Interviewer: The target is a HicA family toxin of a type II toxin-antitoxin system from Myxococcota.

Target sequence: MTKKAKLLASIRNNPKDVRFDELVTVLEAVGFVRVRQSGSHAIYQHANHPLELVNLQATKDGKAKPYQVSQVIAVLDRCKLEL

Starting nanobody, numbered sequentially: QVQLVESGGGSVQAGGSLRLSCAASGYTLSNSQSGWFRQAPGKEREGVAALDTQRGITYYADSVKGRFTVSLDNAKNTVYLQMNSLKPEDTALYYCAAWVLRRDSNGRKVITEYWGQGTQVTVSA

Here is the predicted structure of the unmutated complex.
């Protein structure tokens, strides 16, 4: 199991205690690319799942918002994206 | 300079049909992915349908499968969205988009996106 696969497994196990940069790392590892930035909001798109836009908002404390963690997990499951 | 221009929006009663068109200039749509997104008031922009011409693959949101069809006319460099069995929930501003996937000097995937200004679709009960 790769380092990034272990990171994703950790996020699945404890989605309420996830750092924002960890969430971005996993999102990029499965193939999402940031296509826009507006203030604290970053929009991500995947070439093989072009309809799935992911909007992440950075926080001052560096933690990912739990609902955004859940949204990312749902997108990965819906798209069958694995590490 | 790449431009995407949508047309074909309008008002229609539930159960009706509309065909949206998106004419591209400054870029050949068959070299990339293209498609349609929509945004209703107070909601996030959502994906509707897309076409990967190189792979021959179409993509549809679950909410529109079986009702909407995306297609490309290469000769006119135009992507279409045929919308049938329209529902009030389909009311939104519809955007045409195109995505160019390339790799940078480090081999990383880079997506350059282009968007039209949108065309309004309004479906009344």
């Amino acid at each position: 199991m790769t380092k990034k696969a272990k990171l994703l497994a950790s996020i699945r196990n404890n989605p309420k205690d996830v750092r924002f940069d960890e969430l971005v790392t996993v999102l990029e590892a499965v193939g999402f690319v940031r296509v826009r930035q507006s203030g604290s909001h970053a929009i991500y798109q995947h070439a093989n799942h072009p309809l799935e836009l992911v909007n992440l908002q950075a926080t001052k404390d560096g933690k990912a918002k739990p609902y955004q963690v859940s949204q990312v997990i749902a997108v990965l499951d819906r798209c069958k994206l694995e590490l | 300079q790449v431009q995407l221009v949508e047309s074909g929006g309008g008002s229609v009663q539930a159960g009706g049909s509309l065909r949206l068109s998106c004419a591209a200039s400054g870029y050949t749509l068959s070299n990339s992915q293209s498609g349609w997104f929509r945004q209703a008031p107070g909601k996030e922009r959502e994906g509707v349908a897309a076409l990967d011409t190189q792979r021959g693959i179409t993509y549809y949101a679950d909410s529109v499968k079986g009702r909407f069809t995306v297609s490309l006319d290469n000769a006119k460099n135009t992507v279409y969205l045929q919308m049938n069995s329209l529902k009030p929930e389909d009311t939104a501003l519809y955007y045409c988009a195109a995505w160019v996937l390339r790799r940078d000097s480090n081999g990383r995937k880079v997506i350059t996106e282009y968007w039209g200004q949108g065309t309004q679709v309004t479906v009344s009960a």

Designer: All structures and binding outcomes here are computed, not measured.

Interviewer: The first step changes the nanobody by Tyr59→Gly/Ile111→Leu. What happens?

Designer: Tyr59, in CDR2, lies against target Asn48, Pro50 and Leu51, and Ile111, in CDR3, against target Val33, Val35 and Gln45. Predicted binding is much weaker, with no reliable pose. Glycine removes the whole ring, probably costing substantial packing.

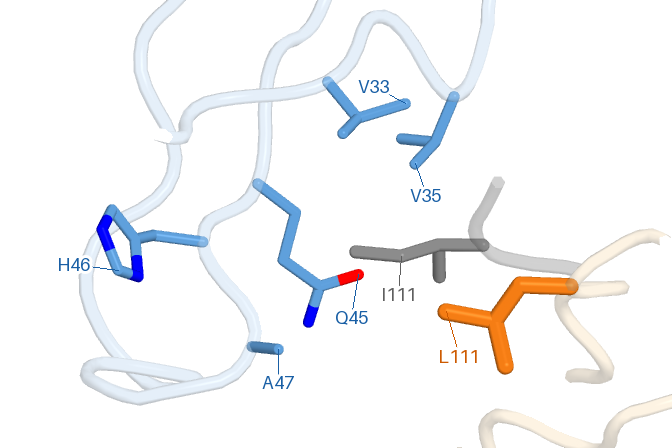
Ile111→Leu overlaid on the earlier pose near target Val33, Val35 and Gln45, with the old side chain gray, the new orange and target residues blue. In every panel, a dashed line is a polar contact in that particular model; only those that persist from model to model count as bonds in the text.

Interviewer: What about Ala50→Val/Tyr59→Gln?

Designer: Both CDR2 residues touch target Pro50 and Leu51. The calculation strongly disfavors the pair and cannot place it confidently. Valine may crowd the patch, or glutamine may cover it poorly.

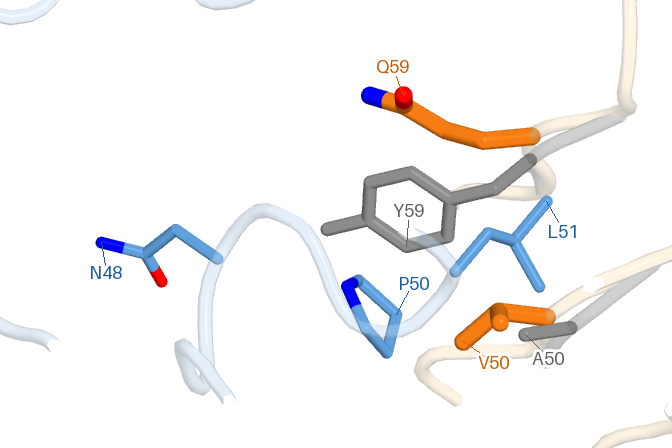
Ala50→Val/Tyr59→Gln overlaid on the earlier pose near target Asn48, Pro50 and Leu51.

Interviewer: And Ala50→Tyr/Arg55→Glu/Lys109→Gln?

Designer: Besides Ala50's packing, Arg55 in CDR2 hydrogen-bonds to target Asn48, and Lys109 in CDR3 grazes target Val33. This is expected to be a much weaker binder, its position uncertain. Added bulk and reversed charge are both possible causes.

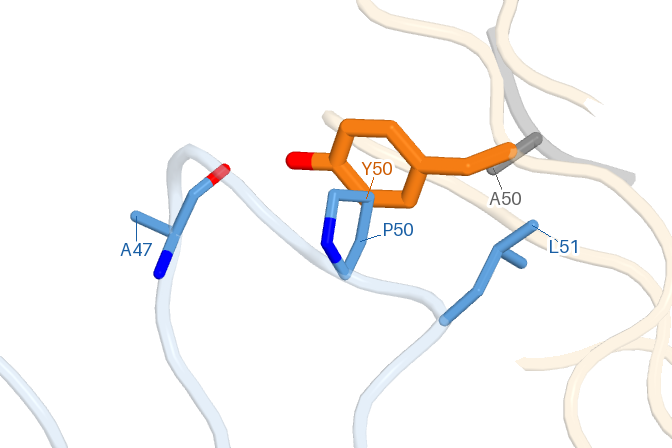
Ala50→Tyr overlaid on the earlier pose near target Ala47, Pro50 and Leu51.

Interviewer: How does Ile111→Leu fare alone?

Designer: Isoleucine sits against target Val33, Val35 and Gln45. With leucine, predicted binding is weaker and no dependable pose emerges. The two are the same size, so branching may matter in this setting.

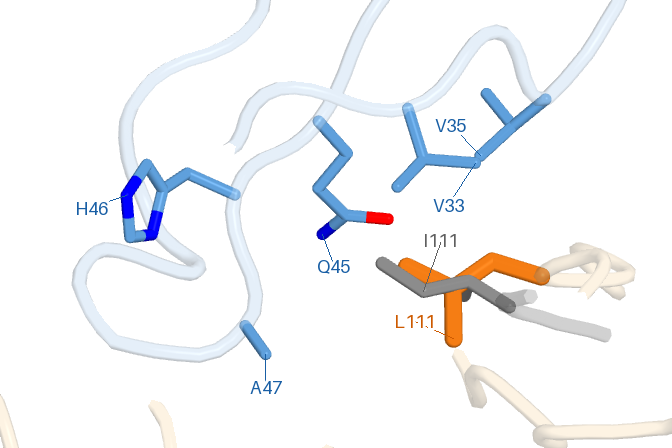
Ile111→Leu near target Val33, Val35 and Gln45.

Interviewer: What does Glu113→Pro do?

Designer: Glu113, in CDR3, touches target Val35 and forms a salt bridge with target Arg36. The change is disfavored by the calculation, which leaves the pose unsettled. Proline restricts the backbone and lacks an amide hydrogen, possibly a poor fit here.

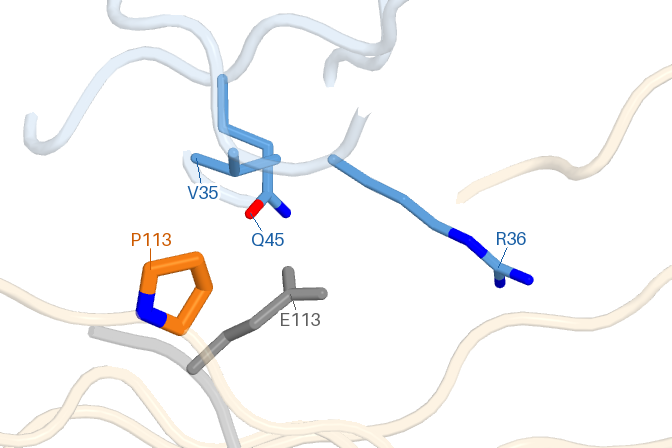
Glu113→Pro near target Val35, Arg36 and Gln45.

Interviewer: Next is Gln33→Lys/Ala50→Asn/Ile111→Ser.

Designer: Gln33, in CDR1, hydrogen-bonds to the backbone of target Ala47 and touches target Pro50, while Ala50 and Ile111 supply nonpolar packing. Predicted binding is far weaker, without a trustworthy pose. Polar replacements may suit those nonpolar contacts badly.

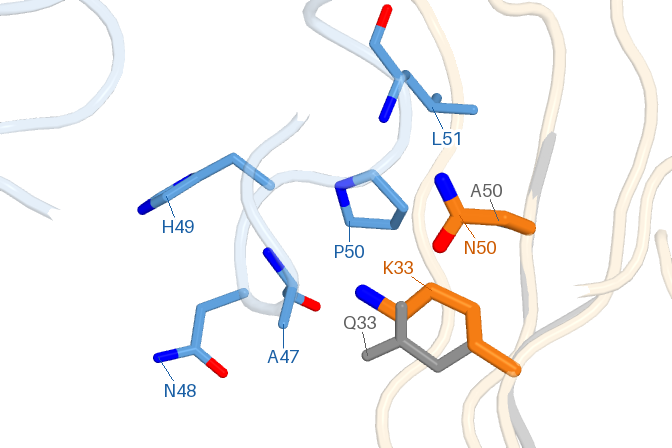
Gln33→Lys/Ala50→Asn overlaid on the earlier pose near target Ala47, Pro50 and Leu51.

Interviewer: What of Ile111→Leu/Glu113→Leu?

Designer: Both old residues touch target Val35, and Glu113 holds the salt bridge. This is expected to be a stronger binder and becomes the incumbent. Leu111 keeps the Val35 contact. Leu113 packs against target Val35 and Ile43, with backbone hydrogen bonds to Val35 and Arg36, and the nanobody's Gln33 gains a bond to target Gln45. Since Leu111 alone is disfavored, Leu113 probably drives the gain, perhaps in concert with it. Nonpolar packing and backbone pairing seem to outweigh the salt bridge.

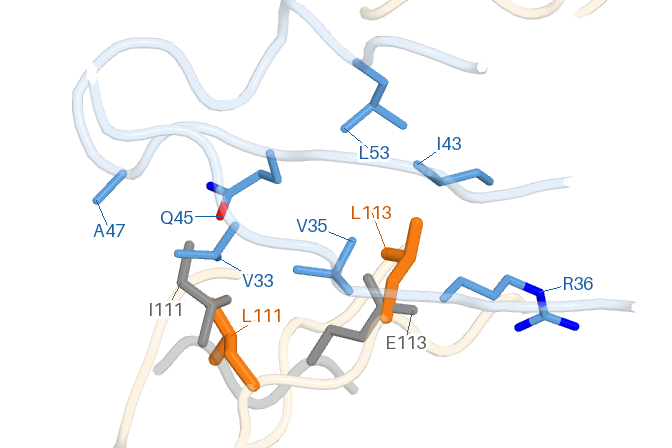
Ile111→Leu/Glu113→Leu near target Val35, Arg36 and Ile43.

Interviewer: From that incumbent, what about Tyr59→Glu?

Designer: The ring now rests on target Pro50 and Leu51. Predicted binding is weaker. Glutamate reaches both, but the nanobody's Gln33 loses Pro50. A carboxylate is probably a poor cover for this nonpolar patch.

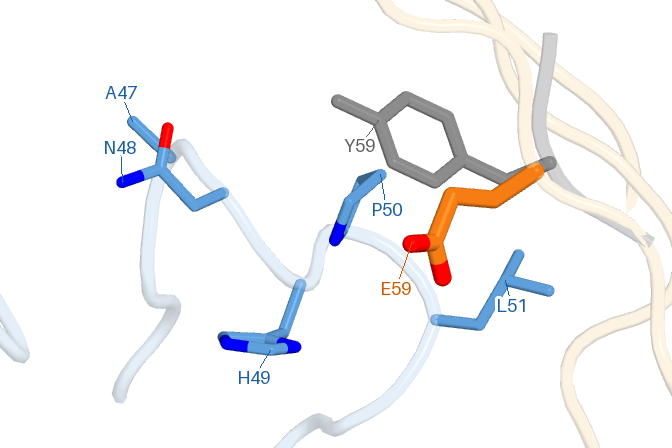
Tyr59→Glu near target Pro50 and Leu51.

Interviewer: And Gln33→Arg/Leu111→Phe?

Designer: Gln33 bonds to target Gln45 and Ala47, and Leu111 touches target Val35. The calculation disfavors this pair. Arginine keeps the Ala47 bond but loses Gln45, while phenylalanine only brushes Val35. Either loss could matter.

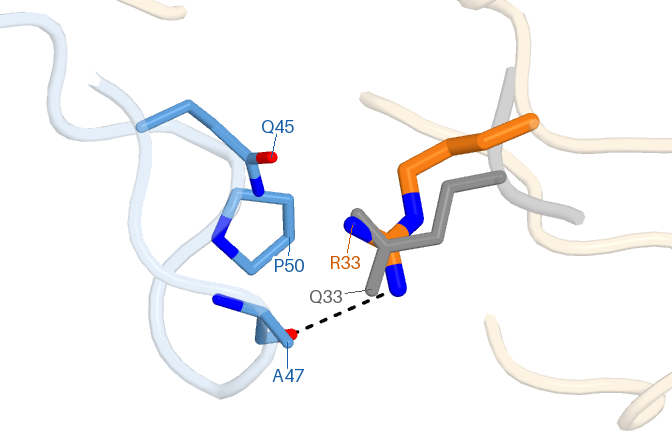
Gln33→Arg near target Gln45, Ala47 and Pro50.

Interviewer: How about Gln33→Met/Leu111→Asp?

Designer: The same hydrogen bonds and Val35 contact are in play. Predicted binding is much weaker, and the model finds no convincing placement. Methionine cannot reproduce those bonds, and aspartate would put charge beside a valine.

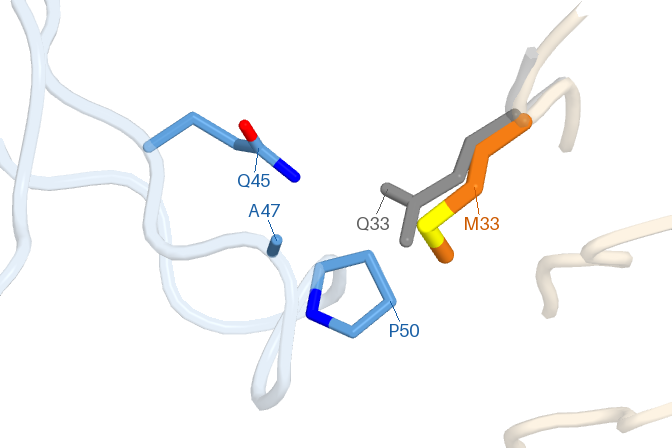
Gln33→Met overlaid on the earlier pose near target Gln45, Ala47 and Pro50.

Interviewer: What happens with Thr112→Tyr?

Designer: Thr112, in CDR3, scarcely reaches target Val35. The change is favored by the calculation and joins the incumbent. Tyrosine packs against target Arg36, probably because its broad ring can lie along the arginine where threonine falls short.

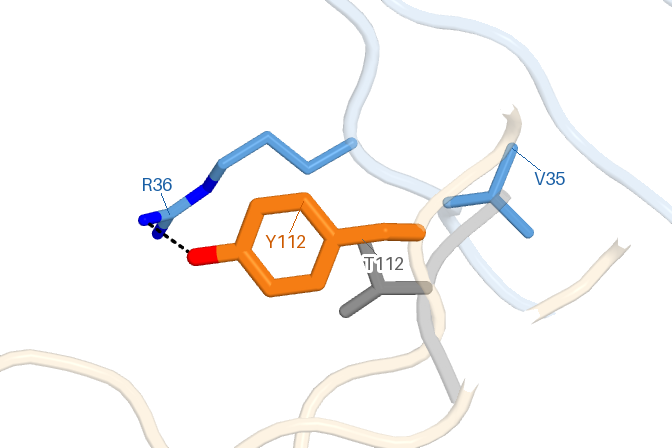
Thr112→Tyr near target Val35 and Arg36.

Interviewer: Then Tyr59→Leu/Trp99→Phe/Leu113→Met?

Designer: Tyr59 covers target Pro50 and Leu51, Trp99 in CDR3 meets target Gln45 and Leu53, and Leu113 meets target Val35 and Arg36. This is expected to be a weaker binder. Phe99 and Met113 retain those contacts and some packing is gained, but Leu59 misses Leu51, and framework Trp115 loses a hydrogen bond to target Gln37. Smaller side chains at 59 and 99 may cover less surface.

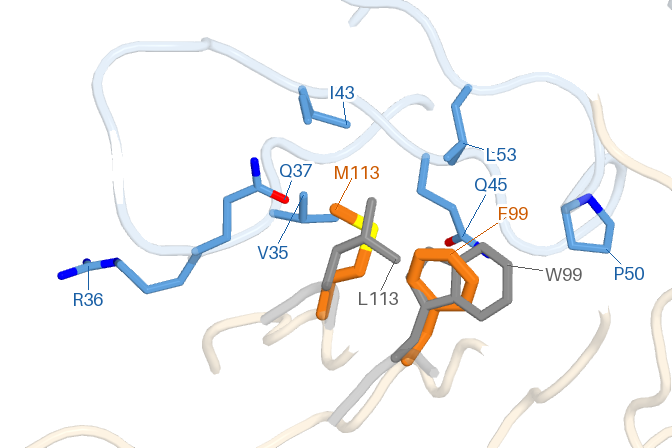
Trp99→Phe/Leu113→Met near target Val35, Ile43, Gln45 and Leu53.

Interviewer: What about Leu111→Val/Tyr112→Thr/Leu113→Gln?

Designer: Both leucines touch target Val35 and pair with the backbone of target Arg36, on which Tyr112 rests. Predicted binding is far weaker. Val111 adds target Val33 and Gln113 bonds to target Gln45, but all these Arg36 contacts vanish, as do the nanobody's bonds from Gln33 and Trp115 to Gln45 and Gln37. Losing the hold on Arg36 is a likely contributor.

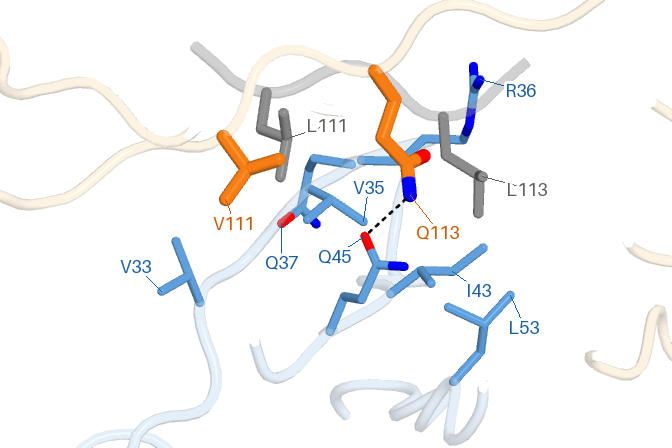
Leu111→Val/Leu113→Gln near target Val35, Arg36 and Gln45.

Interviewer: And Gln33→Phe/Arg55→Asn/Tyr112→Gln?

Designer: Gln33 bonds to target Gln45 and Ala47, Arg55 bonds to target Asn48, and Tyr112 lies on target Arg36. The combination is strongly disfavored by the calculation, with no clear pose. It disturbs three separate contact sites, so the cause cannot be singled out.

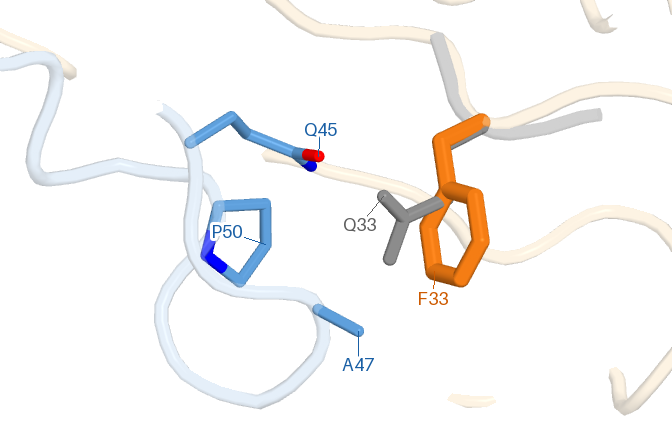
Gln33→Phe overlaid on the earlier pose near target Gln45, Ala47 and Pro50.

Interviewer: How does Arg55→Asn/Trp99→Phe/Tyr112→Arg fare?

Designer: The old residues engage target Asn48, Gln45 with Leu53, and Arg36, respectively. A much weaker binder is expected, and its placement is unreliable. Asparagine may be too short to reach Asn48, and Arg112 could repel Arg36.

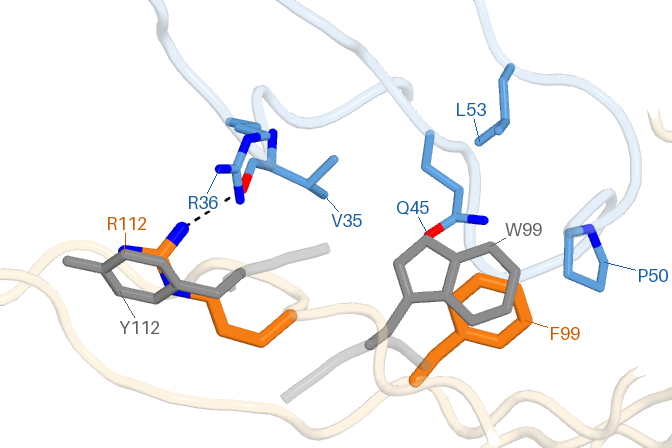
Trp99→Phe/Tyr112→Arg near target Arg36, Gln45 and Leu53.

Interviewer: What about Asn31→Thr/Leu101→Phe/Asp104→Thr?

Designer: Asn31 in CDR1 and Leu101 in CDR3 make no consistent contact in the incumbent, and Asp104 in CDR3 skims target Arg36. Predicted binding is stronger, so all three carry forward. Phe101 packs against target Val33 and Ala47, while neither threonine makes steady contact. Lys109 and Leu111 also settle onto Val33, and Leu111 onto target Gln45, although Gln33's hydrogen bonds and Leu113's backbone pairing with Arg36 disappear. Better nonpolar packing is a plausible explanation, but no change is isolated.

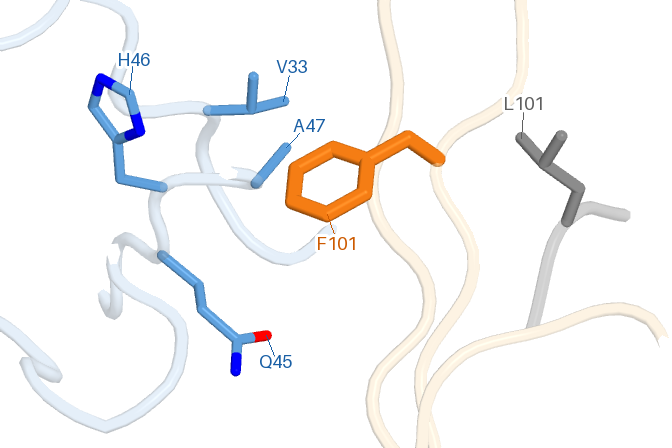
Leu101→Phe, with the old binder overlaid on the new pose, near target Val33 and Ala47.

Interviewer: And Lys109→Pro?

Designer: Lys109 lies against target Val33. Predicted binding is about the same, and the incumbent stays. Proline keeps that contact, though Leu113 loses a backbone hydrogen bond to target Gln37. The lysine's charge seems dispensable.

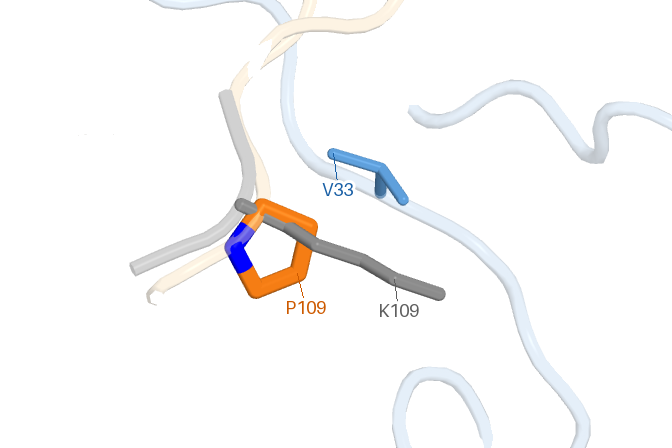
Lys109→Pro near target Val33.

Interviewer: Which design comes out best overall?

Designer: The one carrying Asn31→Thr/Leu101→Phe/Asp104→Thr/Ile111→Leu/Thr112→Tyr/Glu113→Leu. It is expected to be a much stronger binder than the start, with a confidently modelled interface.

Its sequence: QVQLVESGGGSVQAGGSLRLSCAASGYTLSTSQSGWFRQAPGKEREGVAALDTQRGITYYADSVKGRFTVSLDNAKNTVYLQMNSLKPEDTALYYCAAWVFRRTSNGRKVLYLYWGQGTQVTVSA

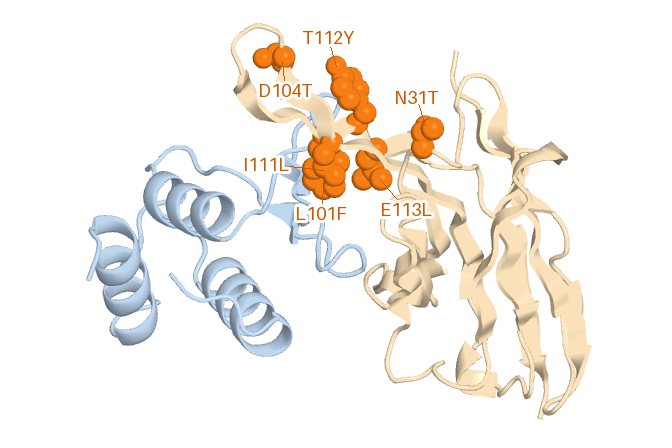
The final complex, with the target pale blue, the nanobody pale orange and side chains that differ from the start as orange spheres.

Interviewer: What does this target want from a binder?

Designer: The predictions favor nonpolar cover on two patches. Around target Val33 and Val35, that means leucines at 111 and 113 together, with Phe101 bridging Val33 and Ala47. Tyr112 lies on target Arg36, and the neighboring CDR3 backbone hydrogen-bonds to Arg36 and Gln37. Around target Pro50, Leu51 and Leu53, they favor the nanobody's aromatic Phe37, Tyr59, Trp99 and Trp115, beside a small Ala50. Polar support comes from Arg55 bonding to target Asn48 and framework Glu44 to target Gln71.

They disfavor glutamate at 59, proline at 113, and leucine at 111 while Glu113 remains. Enlarging Ala50, replacing Gln33 or Arg55, shrinking Trp99 and making 111 polar also look risky, though that evidence comes only from combined changes.